The target is a LysR family substrate-binding domain-containing protein from Streptomyces.

Target sequence: MDVAYVRRPVQEDGLELRPLYREPRVAMLPDGHRLAGKQEVSLADLDGETWLHYADPRPGDLPIRTIEEKFECVAAGTAITLVPRSVAEQYSRPDISYVPVTDAEPDQVLLAWAAGRPSPLITAFVDAAQSLG

Starting antibody Fv, numbered sequentially along each chain: VH: EVKLVESGPELKKPGETVKISCKASGFKLTNFKMNWVKQAPGKGLKWMGWINAGTGETTYADDFKGRFAFSLETSASTAYLQINNLKNEDTATYFCARDSPFGHSFHYWGQGTTLTVSS VL: DIVMTQAPATLSVTPGDRVSLSCRASQSILDTLYWYQQKSHESPRLLLKYADELDSGIPSRFSGSGSGSDFTLTINSVEPEDVGMYYCQNHDYYSSTFGGGTKLEIK

Predicted starting complex, target first:
Amino acid sequence: MDVAYVRRPVQEDGLELRPLYREPRVAMLPDGHRLAGKQEVSLADLDGETWLHYADPRPGDLPIRTIEEKFECVAAGTAITLVPRSVAEQYSRPDISYVPVTDAEPDQVLLAWAAGRPSPLITAFVDAAQSLG
Amino acid sequence: EVKLVESGPELKKPGETVKISCKASGFKLTNFKMNWVKQAPGKGLKWMGWINAGTGETTYADDFKGRFAFSLETSASTAYLQINNLKNEDTATYFCARDSPFGHSFHYWGQGTTLTVSS
Amino acid sequence: DIVMTQAPATLSVTPGDRVSLSCRASQSILDTLYWYQQKSHESPRLLLKYADELDSGIPSRFSGSGSGSDFTLTINSVEPEDVGMYYCQNHDYYSSTFGGGTKLEIK
């Protein structure tokens, strides 16, 4: 059974997609950043910052390797980025701070599988995954 | 304050070239993609594509591959739309619009540049 | 290519009316659907993100609903200043399409 989790944007050609959930994005900042420790910020508060260039979604992103690279860039103080709240909850470092961003567009997680591939098993799996959140 | 200010109206003849500017202020242009949107008189909005101001990468919608070129002058915080070999059908208002980080909403728009192409 | 179809083409209303504008995608776009208002001779103004999230500064009389391929913009109590064109848009890294628009006018 070939079902994958994907995040937006995703190239939809040849794929069936089912939304699972949306989650907010938070700012990922160096610990000493001037905005570290705020309860929340807006995108306007971040307009003067240097952002990671690969923050644009790309086909086939691999979250684990991408996350480690993001951590190192931000910890070094060279850039900031936005990450899904779930990433902030899973990966804690003393040299990284996370701040909610009130007006950031949410991240969406979907299940994806090959189009035109009828499978009651895939459908049952997807329905179960959506019920668990 | 984020602002996008486009160059003034243009009157051109078929076969000429035009270069429309979009000057950004209040943010680092290199952090964002600049989108271009065409609106012919009395018609709806048509997305033309974007340029990633950080990488220089471009994407053009199918109808705008060929005669249209996006470019940047990052030291002047300015994005450009160039249209070569102008045709009467290029008569339109052209907007620049900044996307949001990791998003696709256009919260910030230029005021539009009106281009008239006539014999 | 995704086609965005808006209906009705024109909506004539009385101030205070509750109105609904339809946007339908030719295939599922899930919830990557944005709504814009454009008043005469002005730039478009972002109203809603992700189908149902108000942009900052937008009055609460605007609301959105829908997912997949059928979306609705609702204005709970139309005001004279709401006259203009309304566009839906699907926009992501690989595709972007505006709908044809709905004209809102006062009777």

Every structure and outcome here reflects how a computational model sees the interface, and none is an experimental measurement.

VH Asn52Asp/Phe102Gln with VL Thr32Asn is predicted to weaken binding. In the template, initially the starting Fv, VH Asn52 hydrogen-bonds to target Asp56, VH Phe102 packs against target Arg25, Trp51, Ala55 and Leu82, and VL Thr32 makes no lasting contact. The model cannot place the mutant reliably, so the loss cannot be traced to one mutation. The template stays.

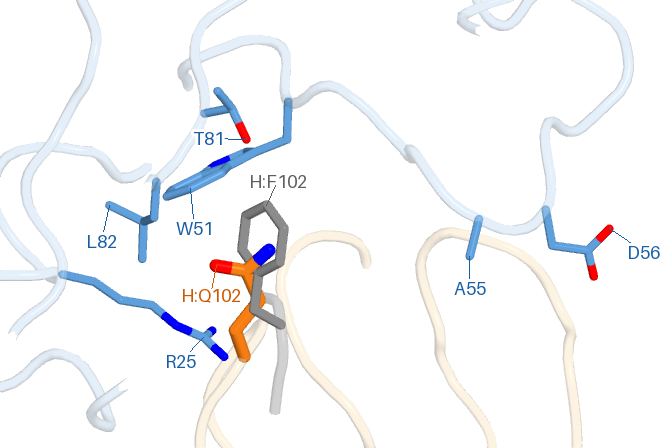
VH Phe102Gln near target Arg25, Trp51 and Leu82, with the old side chain gray, the new one orange and target residues blue. The close-ups each come from a single predicted structure, whose polar contacts are dashed; the text goes by what most predictions agree on, which may be fewer bonds.

VH Ser100Gln with VL Tyr50Phe gives a predicted gain and becomes the template. In CDR-H3, VH Ser100 gives up a hydrogen bond to target Glu105, while the longer glutamine reaches Leu43 on a target helix. In CDR-L2, VL Phe50 keeps the tyrosine's packing on target Arg22 and Pro106 but no longer lies against Glu105. The new nonpolar contact may outweigh the lost bond, though the two mutations cannot be separated.

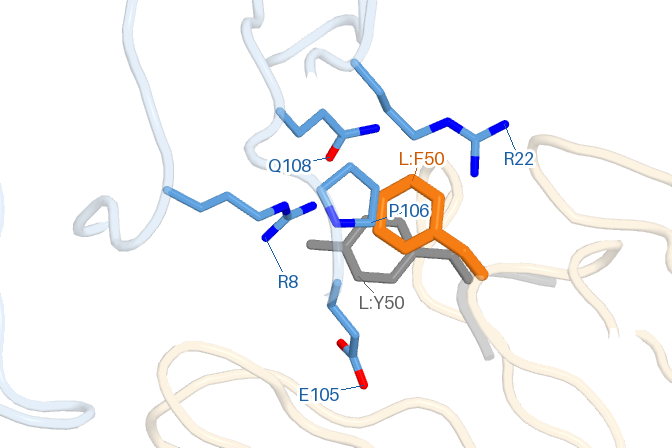
VL Tyr50Phe beside target Arg22, Glu105 and Pro106.

VH Asn52Asp alone is predicted to be harmless, with no benefit, and is not kept. This CDR-H2 asparagine now only grazes target Tyr54 and Asp56, so there is probably little to lose. The aspartate makes no stable contact, although VH Glu57 gains a salt bridge to target Arg58.

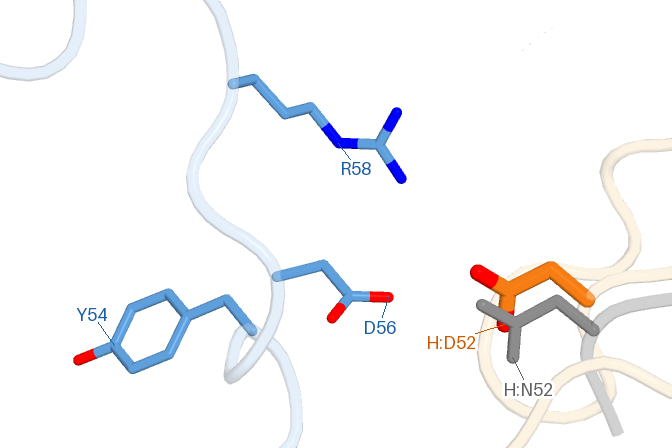
VH Asn52Asp with target Tyr54, Asp56 and Arg58.

VL Asp31Leu is predicted to strengthen binding and joins the template. The CDR-L1 aspartate had a salt bridge to target Arg22, whereas leucine only brushes Arg22 and Gln108, which does not explain a gain. Changes elsewhere may: VL Leu30 now packs on target Leu17, VL Lys49 packs on target Glu105, and VH Glu57 pairs with target Arg58. VH Asn31, however, loses a hydrogen bond to the backbone of target Trp51.

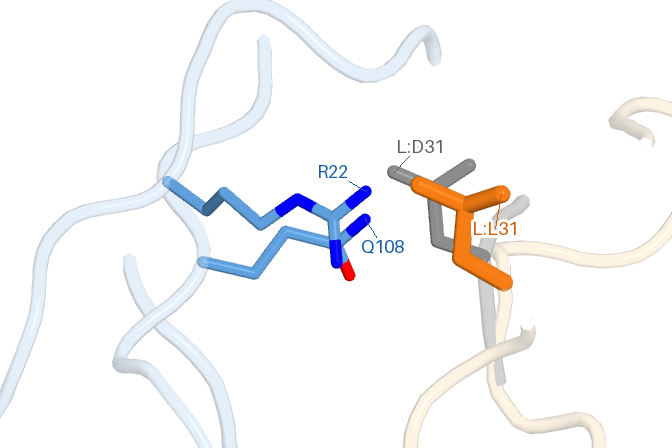
VL Asp31Leu next to target Arg22 and Gln108.

VL Tyr34Val/Phe50Tyr brings a large predicted loss and is discarded. VL Tyr34 both packs against and hydrogen-bonds to target Glu105, and VL Phe50 lies across target Arg22, Pro106 and Gln108. No dependable binding arrangement emerges for the mutant. Since the starting Fv accommodates VL Tyr50, suspicion falls on the valine, which is short and has no hydroxyl to offer the carboxylate.

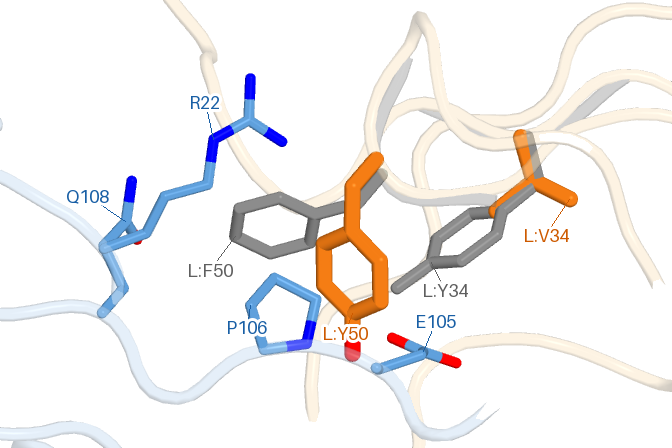
VL Tyr34Val/Phe50Tyr laid onto the earlier design's pose, with target Arg22, Glu105, Pro106 and Gln108.

VH Asn31Asp is predicted to be helpful and is carried forward. The CDR-H1 asparagine only packs on Trp51 in a target loop, while aspartate keeps that packing and adds a hydrogen bond to the Trp51 backbone. A carboxylate is a good acceptor for a backbone NH. VH Gly26 also gains a backbone hydrogen bond with target Gly48, and together these seem to outweigh the lost salt bridge between VH Arg98 and target Asp47.

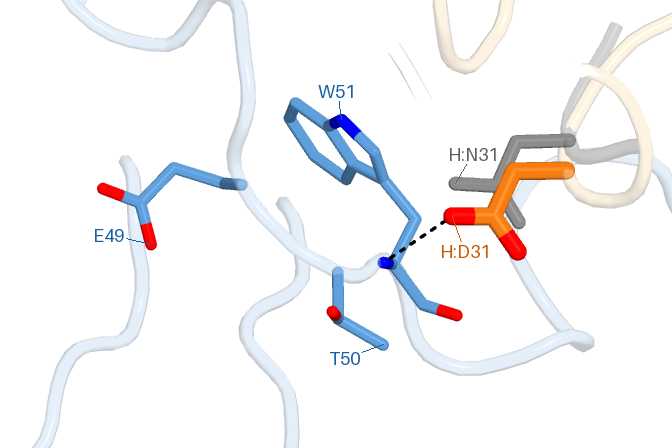
VH Asn31Asp beside target Glu49, Thr50 and Trp51.

VH Phe102Gln with VL Leu31Glu/Glu53Met yields a predicted gain and becomes the template. VH Phe102 packed on target Arg25, Ala55 and Leu82, with a backbone hydrogen bond to Ala55. Glutamine keeps the Leu82 packing and hydrogen-bonds to Thr81 and the Leu82 backbone, while its own backbone bonds to Arg25. Its amide apparently suits the polar groups on these strands.

On the other chain, VL Glu31 packs on target Pro19 and forms a salt bridge to Arg22. VL Met53 surrenders its predecessor's bridge to that arginine but still packs on target Pro106. No mutation can be credited alone, but VH Gln102, also present in the first mutant, is evidently acceptable in this setting.

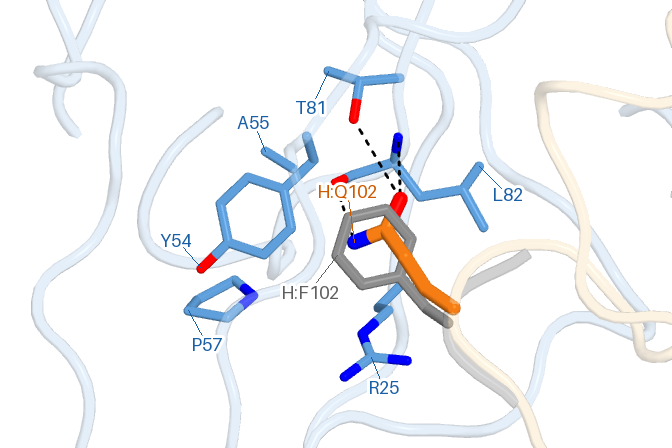
VH Phe102Gln among target Arg25, Ala55, Thr81 and Leu82.

VH Ser105Leu with VL Glu31Leu is predicted to weaken binding severely, so the template stands. In CDR-H3, VH Ser105 holds target Glu105 through both backbone and side chain, and leucine keeps neither bond. VL Tyr34 loses its packing on that glutamate too. VL Leu31 replaces the Arg22 salt bridge and Pro19 contact with packing on target Arg22 and Gln108. Because that leucine was helpful earlier, losing the serine is the likelier cause.

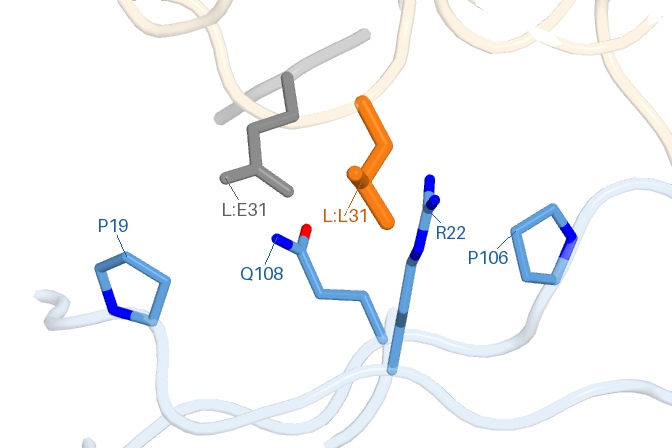
VL Glu31Leu with target Pro19, Arg22, Pro106 and Gln108.

VH Gly26Glu leaves predicted binding about the same and is not adopted. The CDR-H1 glycine's backbone hydrogen bond with target Gly48 dwindles to a faint touch, and VL Glu31 loses its salt bridge to target Arg22. Neither contact appears essential.

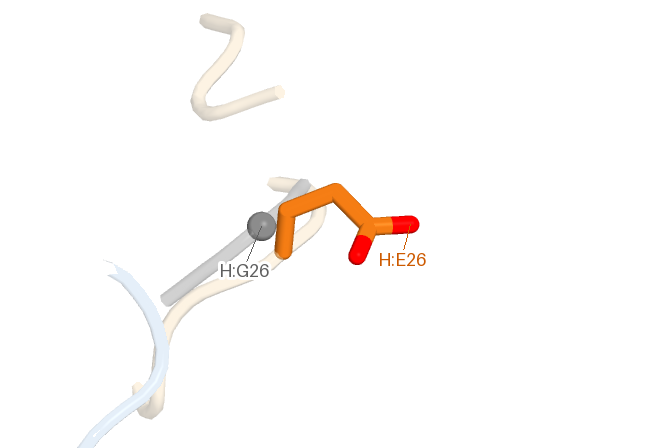
VH Gly26Glu, with no target residue near enough to be drawn.

VL Phe50Asn is predicted to be neutral, and phenylalanine stays. Asparagine retains the backbone hydrogen bond to target Arg22 and the packing on Pro106, exchanging packing on Arg22 and Gln108 for Glu105. VL Lys49 and Met53 also pick up packing on target Glu105 and Asp103, respectively. An aromatic ring therefore seems optional here.

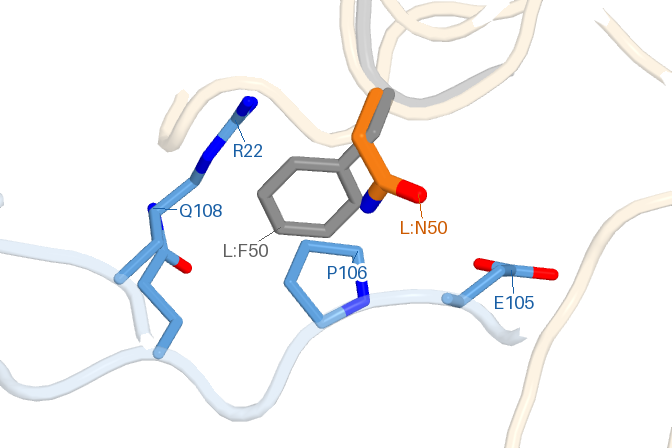
VL Phe50Asn beside target Arg22, Glu105, Pro106 and Gln108.

VH Asp31Glu with VL Ser56Lys makes no clear predicted difference and is set aside. VH Glu31 preserves the packing and backbone hydrogen bond at target Trp51 and also touches Thr50, suggesting that either acid serves. In CDR-L2, VL Ser56 hardly reaches target Asp103. The lysine packs against Ser42 and Asp103 without forming a salt bridge.

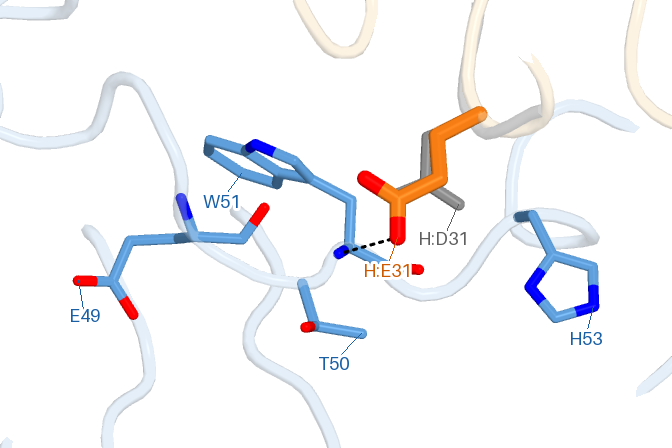
VH Asp31Glu near target Thr50, Trp51 and His53.

For VL Ser56Leu, the prediction is again essentially unchanged, as is the template. Leucine swaps the serine's faint contact with target Asp103 for packing on Ser42. This position probably lies at the rim, where extra contact is worth little.

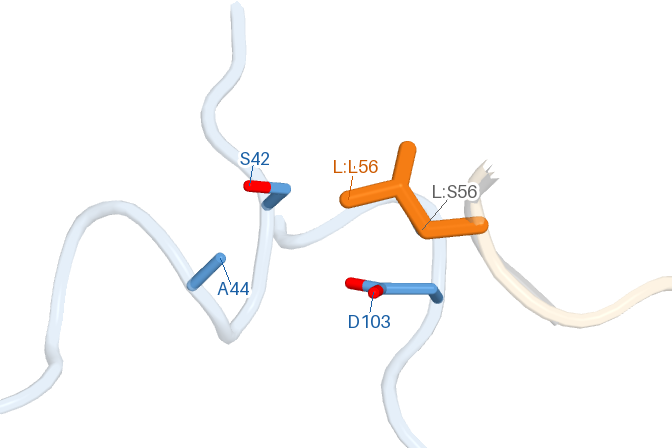
VL Ser56Leu with target Ser42, Ala44 and Asp103.

VH Gln100Tyr/Gln102Ser with VL Phe50Tyr is predicted to be harmful and is dropped. Both tyrosines keep the existing packing and add a hydrogen bond, VH Tyr100 to target Asp47 and VL Tyr50 to target Gln108. VH Ser102, however, contacts only target Arg25 and loses the glutamine's hold on Thr81 and Leu82. VH Pro101 also slips off target Leu43, and VL Glu31 off target Pro19. The short serine is a plausible cause, though crowding by the tyrosines could contribute.

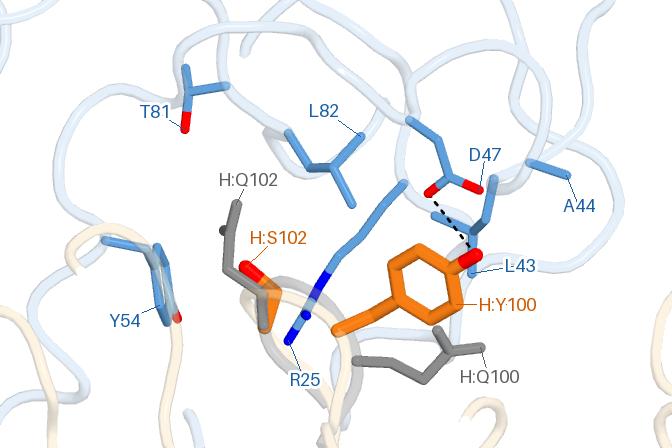
VH Gln100Tyr/Gln102Ser with target Arg25, Leu43, Asp47, Thr81 and Leu82.

VL Tyr93Asp produces neither a predicted gain nor a loss, and is not retained. The CDR-L3 tyrosine packs on target Arg58 and Pro59, whereas aspartate forms a salt bridge to Arg8 and packs on Pro9. VH Glu57 meanwhile loses its bridge to target Arg58, so the exchanges may cancel.

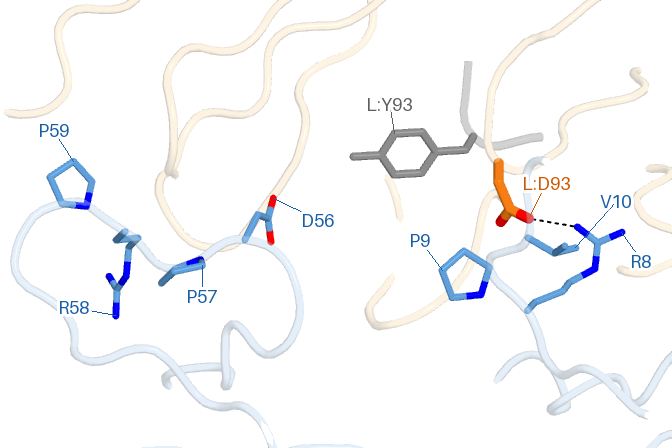
VL Tyr93Asp with target Arg8, Pro9, Arg58 and Pro59.

VL Tyr93Gln is predicted to be harmless but no better, so tyrosine remains. Glutamine abandons target Arg58 and Pro59 and merely skims Val10, Gln11 and Glu12. That this costs so little suggests the tyrosine contributes little.

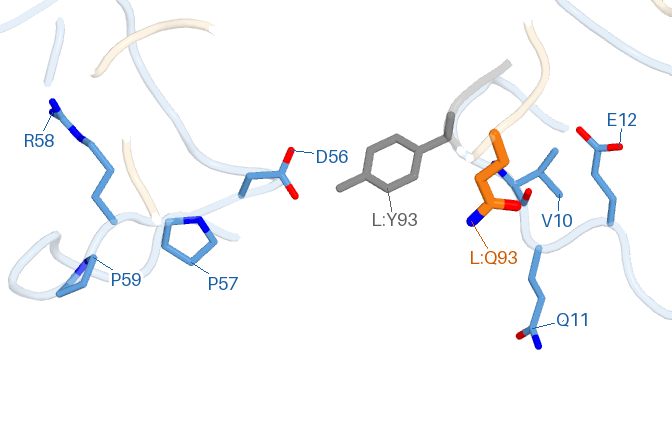
VL Tyr93Gln with target Val10, Gln11, Glu12, Arg58 and Pro59.

The best design overall carries VH Asn31Asp/Ser100Gln/Phe102Gln and VL Asp31Glu/Tyr50Phe/Glu53Met. Its interface is modelled with confidence, and it is predicted to bind far better than the starting Fv.

Final sequence: VH: EVKLVESGPELKKPGETVKISCKASGFKLTDFKMNWVKQAPGKGLKWMGWINAGTGETTYADDFKGRFAFSLETSASTAYLQINNLKNEDTATYFCARDQPQGHSFHYWGQGTTLTVSS VL: DIVMTQAPATLSVTPGDRVSLSCRASQSILETLYWYQQKSHESPRLLLKFADMLDSGIPSRFSGSGSGSDFTLTINSVEPEDVGMYYCQNHDYYSSTFGGGTKLEIK

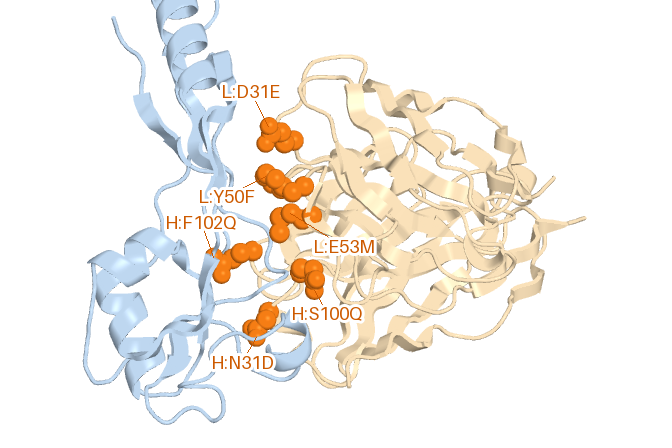
The final complex, with the target pale blue, the Fv pale orange and side chains that differ from the start as orange spheres.

The predictions favor, above all, hydrogen-bond donors around target Glu105, supplied by VH Ser105, VL Tyr34 and the backbone of VH His104. Both large losses include replacing that serine or tyrosine with an aliphatic residue, although each comes with a second mutation. They also favor an acid at VH 31 for the target Trp51 backbone, and a side chain at VH 102 long enough to reach target Leu82, with glutamine adding polar bonds. VH Gln100 and Pro101 cover target Leu43.

Around target Arg22 and Pro106 there is more freedom: VL 50 accepts phenylalanine or asparagine, and both leucine and glutamate at VL 31 appear in predicted gains. The mutations tried at VH 26, VH 52, VL 56 and VL 93 offer no clear predicted benefit. The changes to avoid are stripping polar partners from target Glu105 and, less certainly, shortening VH 102.